# Design review: a minibinder against a DUF503 domain-containing protein

The target was a DUF503 domain-containing protein from Candidatus Cloacimonadota.

Target sequence: MKIGNCVVEIYIPNTSTLKEKRSVIKGLKDRIHNKFNVSISEIDKNDNHKHSTIAFVTVSNSSRYTDKILAQVIKFMEKQKQFEIISYNTEIF

Starting binder: MSRRYSRERLLDLVEELKLLLEAAAQGGVPARILFVIADDNISDLEAFAEENRDRYREYGFASPEDWQAFESDVGDLRAFYRAVRRLRQ

Predicted starting complex, target first:
Amino acid sequence: MKIGNCVVEIYIPNTSTLKEKRSVIKGLKDRIHNKFNVSISEIDKNDNHKHSTIAFVTVSNSSRYTDKILAQVIKFMEKQKQFEIISYNTEIF
Amino acid sequence: MSRRYSRERLLDLVEELKLLLEAAAQGGVPARILFVIADDNISDLEAFAEENRDRYREYGFASPEDWQAFESDVGDLRAFYRAVRRLRQ
């Protein structure tokens, strides 16, 4: 059993409040849950409405499948217009 | 019709979280992040279940028994989370 883990830092240019940030993140989580079999959460929550650290994980018997899913989620996030990816780091265990 | 919380996706998330907690129980992985993700996603399921108890047919659950099984699965996930947290302390 393999666990794919990805930590993503995003910049959210068009929010003025933490409430607006939370709405952007909830929308992202909902869209990802509808399309991919991953669990996703904001981690290291803070008062910065322009920045968020997102983590997602998936569990599979296959390293190749795990790599594929992590890459697909990142590609999907890159297409979203509400935020920009600053950086991400992936690990498979 | 596009639905964010279809029965299929909800059950997929339940299964994913079960596997995630099983992995966290085994050790050898960065358990702290796994616990944060598990807690947040179980909380999302708990809130969804509470808010939609009278509307479960809209999400593809065929009967009260089908819905109650889902509610029971969510409760079992929360209990499992707490057990794994205790084990890793």

All structures and outcomes here were predicted by computation, and none was measured experimentally.

## Trial 1: Val36 to Glu

Introducing Val36 to Glu was predicted to leave binding intact. In the binder's second helix, Glu36 lay against target Ile43 as valine had. It added a hydrogen bond to the backbone of target Asp44 but brought two negative charges close together, and these effects may have cancelled. The parent, the best design so far, was kept.

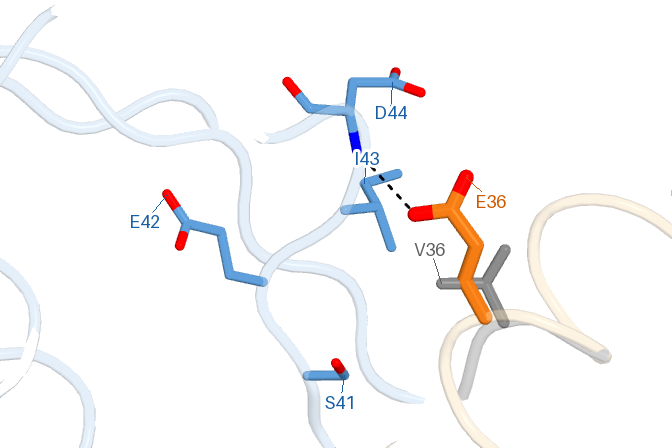
Val36 to Glu near target Ile43 and Asp44, with the old side chain gray, the new one orange and target residues blue. In every panel, a dashed line is a polar contact in that particular model; the text follows the consensus of the predictions, so the two can differ.

## Trial 2: Ile37 to Leu

Against the target, Ile37 to Leu made for a worse predicted binder. From the second helix, Ile37 had rested on target strand residues Ser39, Ser41, Ala55, Phe56 and Val57. With leucine, the complex could not be modelled reliably. The two side chains match in size but branch differently, suggesting that this patch needed a particular shape. The edit was dropped.

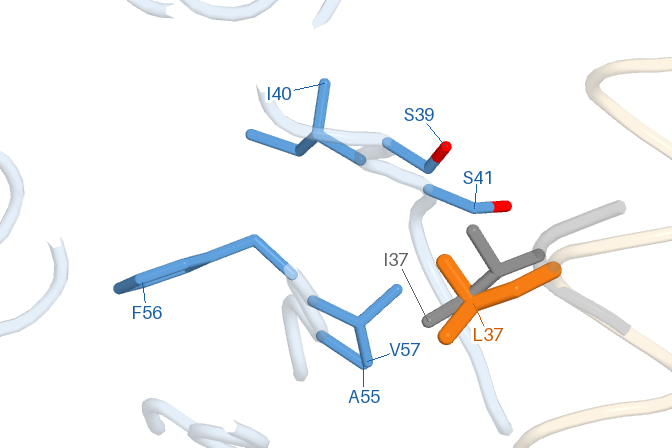
Ile37 to Leu beside target Ser39, Ser41, Ala55, Phe56 and Val57.

## Trial 3: Arg9 to Gln and Val29 to Ile

Owing to Arg9 to Gln and Val29 to Ile, the modelled complex weakened. Arg9, in the first helix, had only grazed target His33, Asn34 and Lys35, while Val29, in a loop, had nestled against target Ile3 and Phe93. A larger residue might have crowded that hydrophobic spot, but the variant's placement was uncertain and neither edit was isolated. Both were discarded.

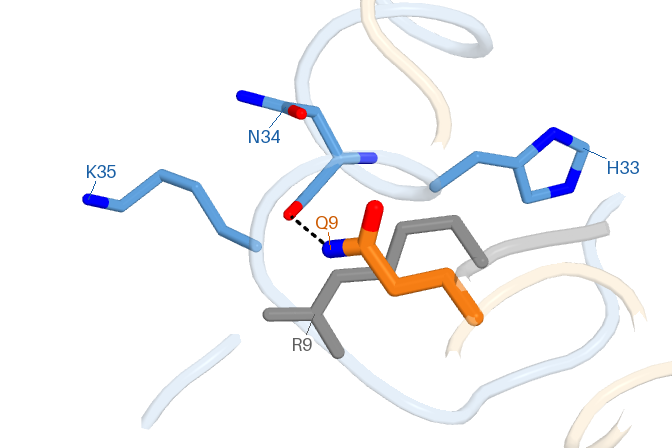
Arg9 to Gln near target His33, Asn34 and Lys35.

## Trial 4: Arg4 to Lys and Ile37 to Tyr

The bottom line on Arg4 to Lys and Ile37 to Tyr was poorer predicted binding. Arg4, in the N-terminal loop, had formed a salt bridge with target Asp30. Lysine preserved the charge, whereas tyrosine put a large ring on the patch that isoleucine had fitted. That made position 37 the likelier cause, though no dependable binding geometry emerged to confirm it. The parent stood.

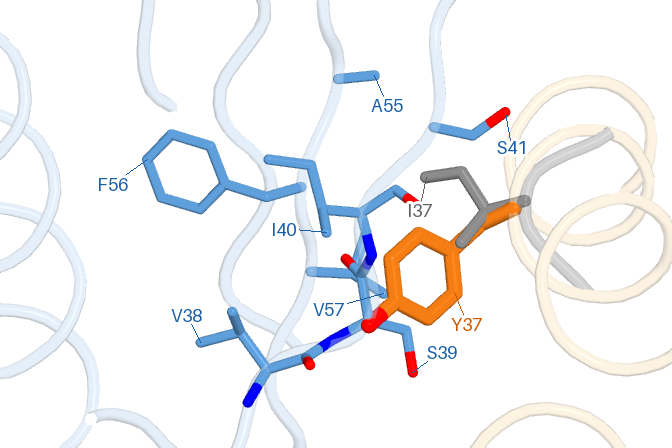
Ile37 to Tyr, laid onto the parent's pose, with target Val38 to Ser41 and Ala55 to Val57.

## Trial 5: Met1 to Phe and Leu13 to His

After Met1 to Phe and Leu13 to His, the binder showed a predicted gain in affinity over the parent. Met1 had made no lasting contact, and Phe1 brushed target Lys26 and Asp30. In the first helix, Leu13 had skimmed target His33, Val38 and Ser39, whereas His13 settled against target His33. A polar ring plausibly suited that partly polar surface, but the credit belonged to the pair. This variant became the parent.

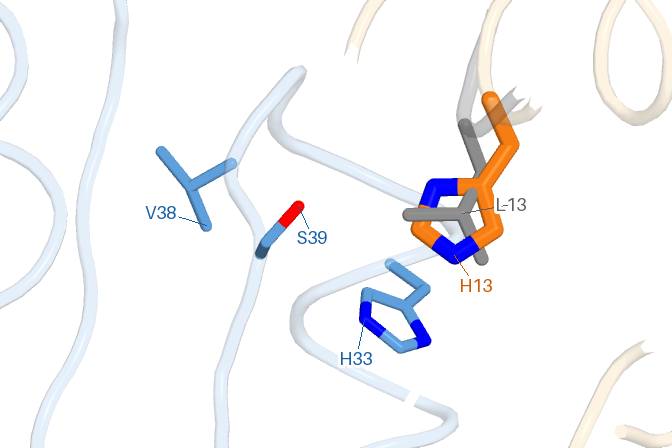
Leu13 to His beside target His33, Val38 and Ser39.

## Trial 6: Pro30 to Val and Ile37 to Phe

Given Pro30 to Val and Ile37 to Phe, the variant was expected to fall far short of the parent in binding. Pro30 had sat against target Phe93, and Ile37 on the target's strands. The variant had no trustworthy pose. Losing proline may have loosened the binder's loop, and the ring at 37 may have fitted badly, but their shares could not be separated. Neither edit was kept.

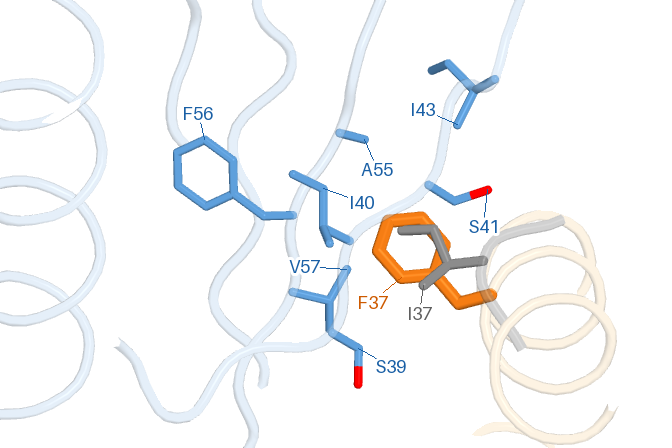
Ile37 to Phe with target Ser39, Ser41, Ile43, Ala55 and Val57.

## Trial 7: Val36 to Glu

Introducing Val36 to Glu into the new parent left predicted binding about the same. Glu36 again kept the contact with target Ile43 and bonded to the backbone of target Asp44, close to its like charge. Binder His13 gained a hydrogen bond to target Ser39, and binder Leu20 replaced Leu34 against target Ile3. These exchanges brought no net benefit, and Val36 stayed.

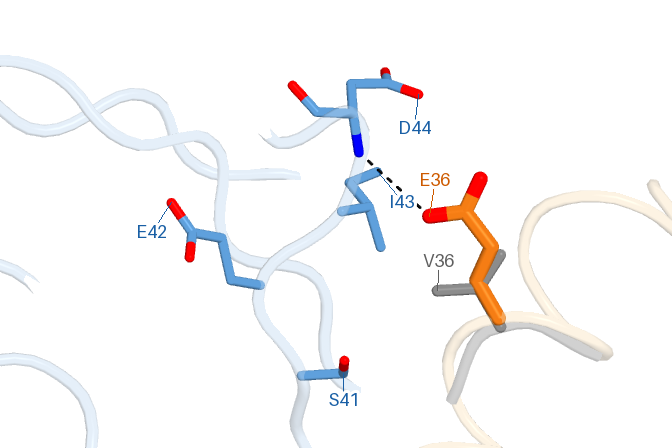
Val36 to Glu alongside target Ser41, Glu42, Ile43 and Asp44.

## Trial 8: Ile33 to Leu

Against the target, Ile33 to Leu made for an essentially unchanged binder in the predictions. Either side chain reached target Ile43 from the second helix, so branching seemed to matter less here than at 37. Binder Arg32 lost its salt bridge to target Asp44, and binder Ile37 its contact with target Phe56, at no evident cost. The parent was retained.

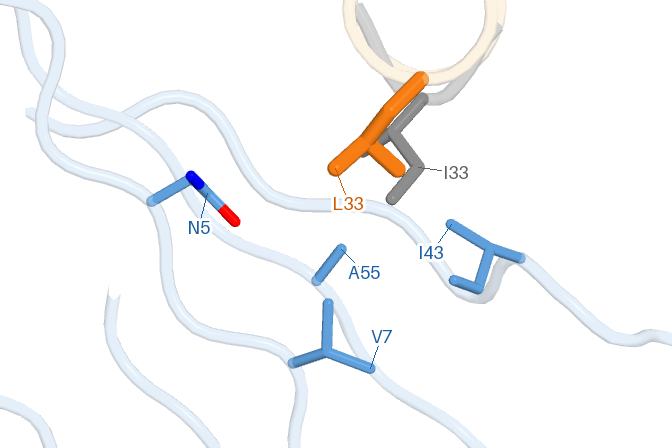
Ile33 to Leu near target Asn5, Val7, Ile43 and Ala55.

## Trial 9: Glu16 to Trp and Val29 to Tyr

Owing to Glu16 to Trp and Val29 to Tyr, the complex was predicted to weaken. In the first helix, Glu16 had lain against target Asn37, and Trp16 also covered target Thr58 and Val59. Tyr29 kept valine's partners, target Ile3 and Phe93. Binder Tyr5 and Arg9 gained hydrogen bonds, while binder Asn41 slipped off target Ser39. The contacts did not explain the decline, though either ring may have been too bulky. Both edits were dropped.

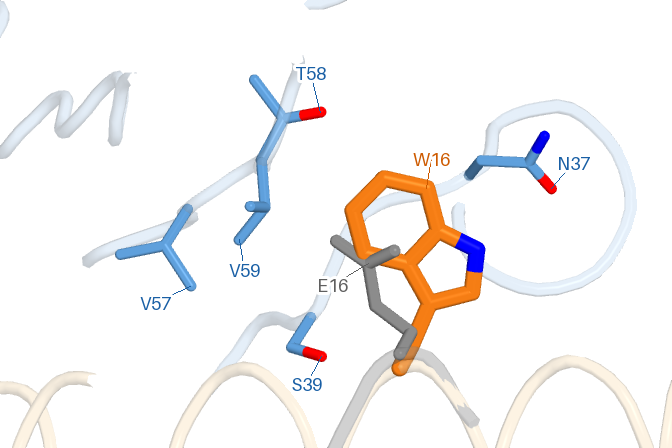
Glu16 to Trp beside target Asn37, Thr58 and Val59.

## Trial 10: Ile33 to Thr

The bottom line on Ile33 to Thr was that predicted binding was unaffected. The smaller, more polar threonine still met target Ile43, suggesting that this site did not need a large hydrophobic group. Binder His13 gained a hydrogen bond to target Ser39, while binder Arg32, Leu34 and Ile37 lost contacts with target Asp44, Ile3 and Phe56, respectively. Ile33 remained.

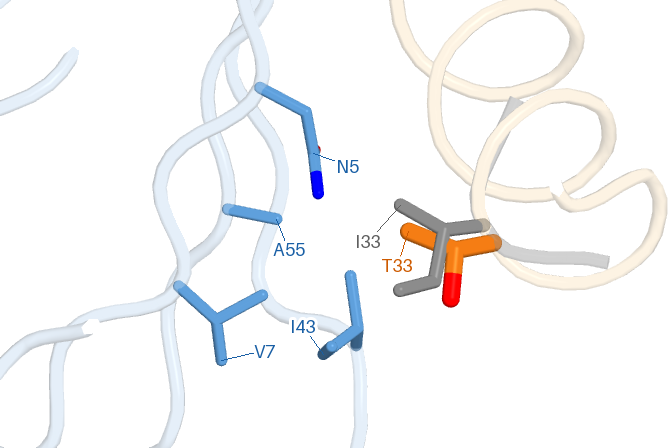
Ile33 to Thr near target Asn5, Val7, Ile43 and Ala55.

## Trial 11: Tyr5 to Ile

After Tyr5 to Ile, the binder showed a large predicted gain in affinity over the parent. In the N-terminal loop, Tyr5 had leaned on target His33 and hydrogen-bonded to it, whereas Ile5 made only glancing contact with target His33 and Asn34.

The new interactions arose nearby. The backbone of binder Phe1 bonded to target Asp30, and binder Arg9 and His13 bonded to the backbones of target Lys35 and His33, respectively. In the second helix, Ile33 and Val36 eased off target Ile43, and Ile37 off target Phe56. Removing the ring probably let the binder's N-terminal region seat better against the target's helix. This variant became the parent.

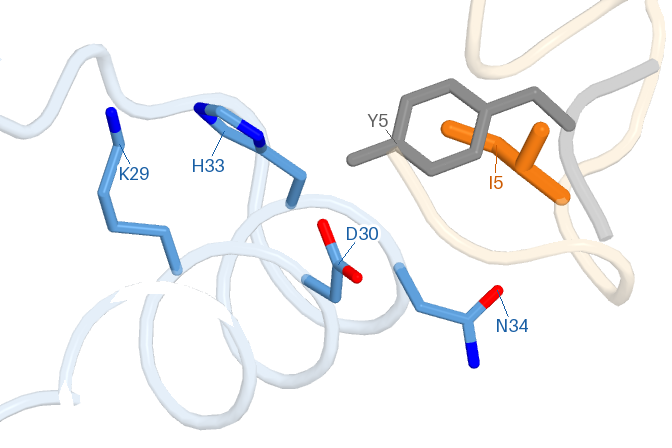
Tyr5 to Ile beside target Lys29, Asp30, His33 and Asn34.

## Trial 12: Leu34 to Ile

Given Leu34 to Ile, the variant was expected to equal the parent in binding. Leu34, in the second helix, had pressed on target Ile3, while Ile34 only skimmed target Val57. Binder Leu20 took up contact with target Ile3, perhaps compensating, and binder Val29 left target Phe93. The edit was not adopted.

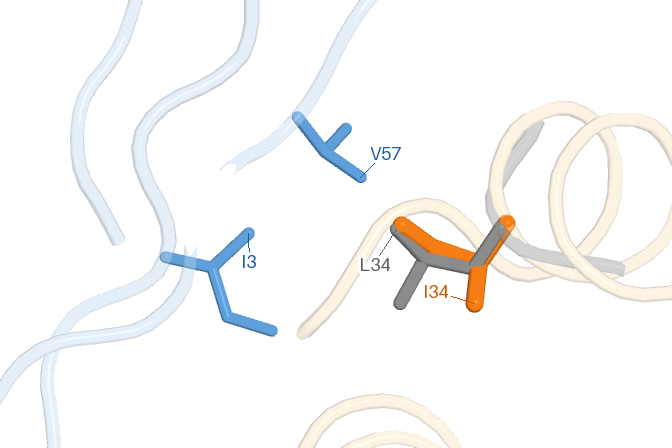
Leu34 to Ile with target Ile3 and Val57.

## Trial 13: Ile33 to Leu

Introducing Ile33 to Leu left predicted binding much as it was. In this parent, Ile33 only brushed target Asn5 and Ala55. Leucine restored contact with target Ile43, but the salt bridge from binder Arg32 to target Asp44 disappeared again. Neither interaction appeared decisive, and the parent stood.

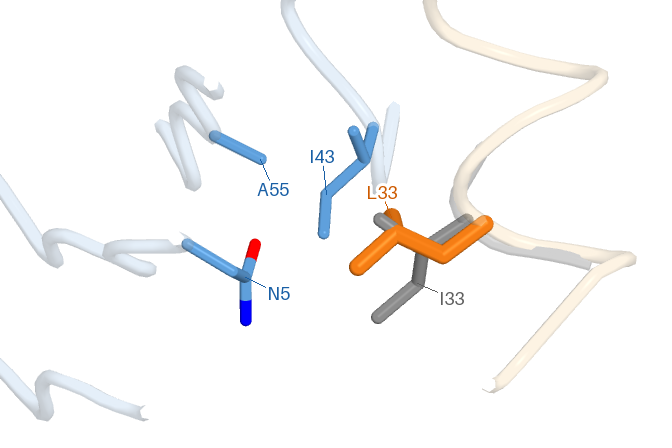
Ile33 to Leu among target Asn5, Ile43 and Ala55.

## Trial 14: Ser2 to Gly and Arg9 to Ala

Against the target, Ser2 to Gly and Arg9 to Ala made for a binder predicted to match the parent. Position 2, in the N-terminal loop, stayed in faint contact with target Asp30. Alanine gave up Arg9's hydrogen bonds to the backbones of target Asn34 and Lys35, along with its contact with target Phe36. A new bond from the backbone of binder Asp12 to target Asn37 may have offset this. Neither edit was carried forward.

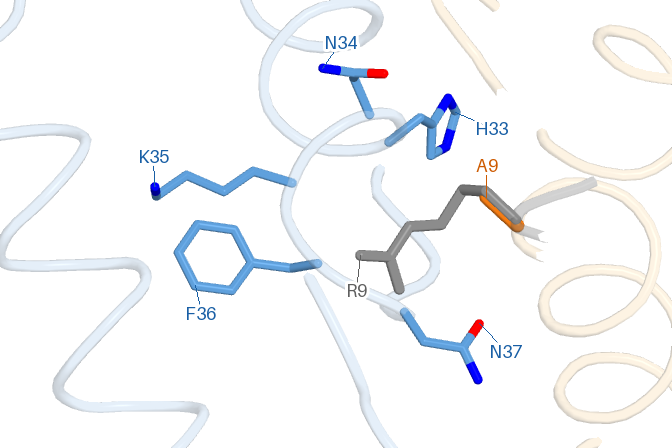
Arg9 to Ala beside target His33, Asn34, Lys35, Phe36 and Asn37.

## Trial 15: Ile33 to Leu and Val36 to Glu

With Ile33 to Leu and Val36 to Glu, the modelled complex stayed about as strong as before. Both positions went from marginal contact to resting on target Ile43. Meanwhile, binder Arg32 lost its bridge to target Asp44, and binder Ile37 drew away from target Ser41. Covering target Ile43 again seemed to offer little, and the parent was kept.

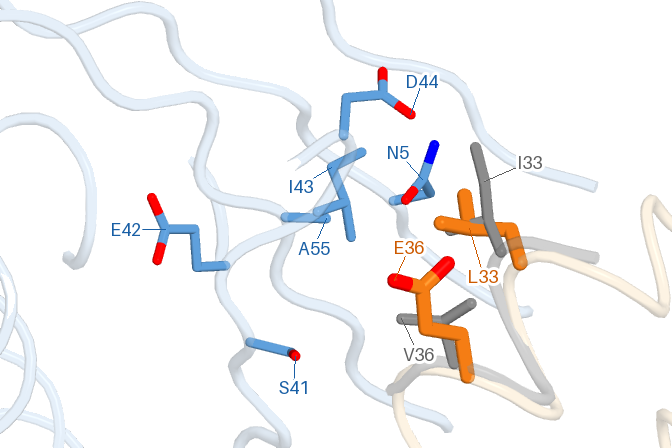
Ile33 to Leu and Val36 to Glu with target Asn5, Ser41, Ile43, Asp44 and Ala55.

## Trial 16: Ser2 to Gly and Arg3 to Pro

The bottom line on Ser2 to Gly and Arg3 to Pro was no appreciable change in predicted binding. Gly2 grazed target Asp30 and Asn34 as serine had, and neither residue at position 3 held on to the target. These loop side chains probably contributed little. The edits were set aside.

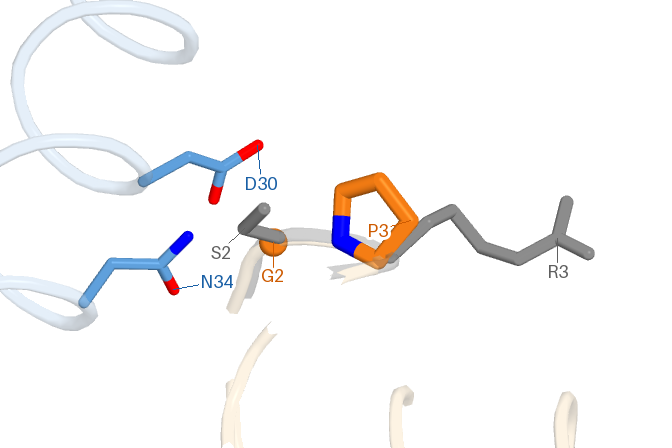
Ser2 to Gly and Arg3 to Pro near target Asp30 and Asn34.

## Trial 17: Ser2 to Gly and Ile33 to Leu

After Ser2 to Gly and Ile33 to Leu, the binder showed predicted parity in affinity with the parent. Gly2 remained at the fringe of target Asp30. Leu33 repeated its earlier exchange, reaching target Ile43 while binder Arg32 parted from target Asp44. The combination revealed no added benefit and was not kept.

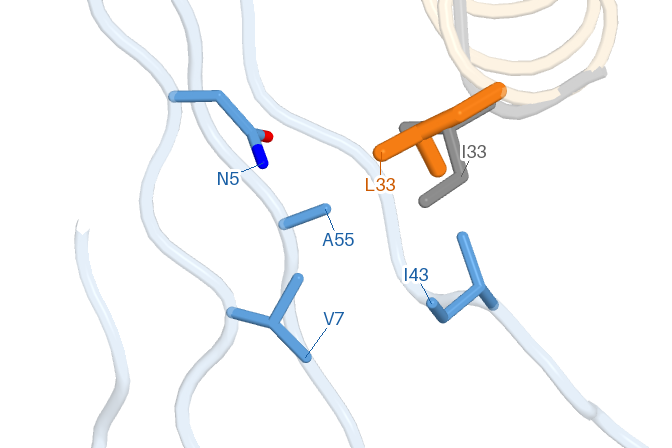
Ile33 to Leu with target Asn5, Val7, Ile43 and Ala55.

## Trial 18: Arg32 to Pro

Given Arg32 to Pro, the variant was expected to bind about as well as the parent. Proline removed the salt bridge to target Asp44 and made no stable contact of its own, further evidence that the bridge was dispensable. Its position near the start of the second helix, where proline is often accommodated, may explain the tolerance. Arg32 stayed.

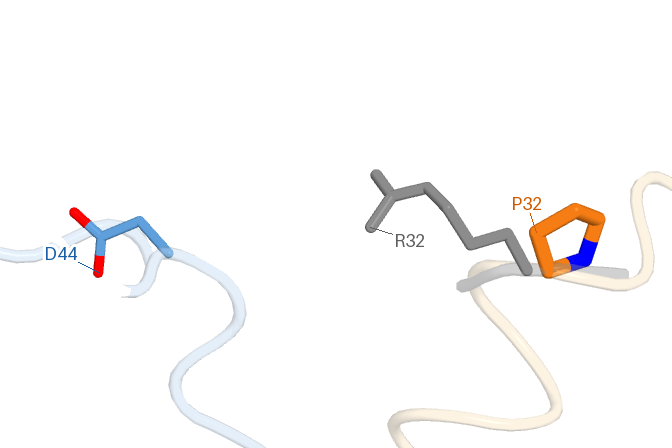
Arg32 to Pro near target Asp44.

## The final design

The best design came from trial 11 and carried Met1 to Phe, Tyr5 to Ile and Leu13 to His. It was predicted to bind far better than the starting design, and its interface was modelled with confidence.

Final binder: FSRRISRERLLDHVEELKLLLEAAAQGGVPARILFVIADDNISDLEAFAEENRDRYREYGFASPEDWQAFESDVGDLRAFYRAVRRLRQ

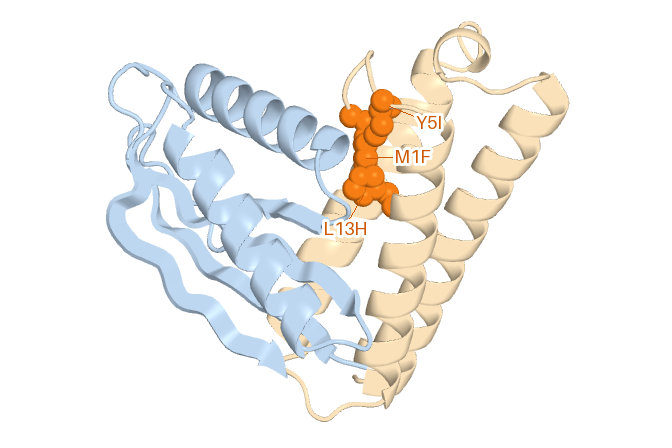
The final complex, with the target pale blue, the binder pale orange and the side chains that differ from the start as orange spheres.

## What the target wants from a binder

The predictions favored isoleucine at binder position 37, over target Ser39, Ser41, Ala55 and Val57. Binder Leu19, Leu20, Ala23, Val29, Pro30 and Leu34 extended the hydrophobic surface across target Ile3, Val57, Val59 and Phe93. Polar contacts flanked it. Binder Asp40 and Asp44 paired with target Lys29, binder Asn41 bonded to target His33 and the Ile40 backbone, and binder Glu16 bonded to target Asn37, Thr58 and the Val59 backbone. Most of these positions were never edited alone, so their importance was inferred from the models.

Around target His33, the predictions favored isoleucine over tyrosine at binder position 5, together with Phe1 and His13, which were introduced as a pair. Position 5 showed that giving up a direct hydrogen bond could pay when neighbouring residues gained contacts. Binder positions 2, 3, 32, 33 and 36 tolerated the edits tried without improving, as did Ala9 and Ile34.

The predictions argued most clearly against replacing binder Ile37, where even leucine did worse. Larger residues at 29, tryptophan at 16 and valine at 30 also warranted caution, although each was tried only alongside another edit.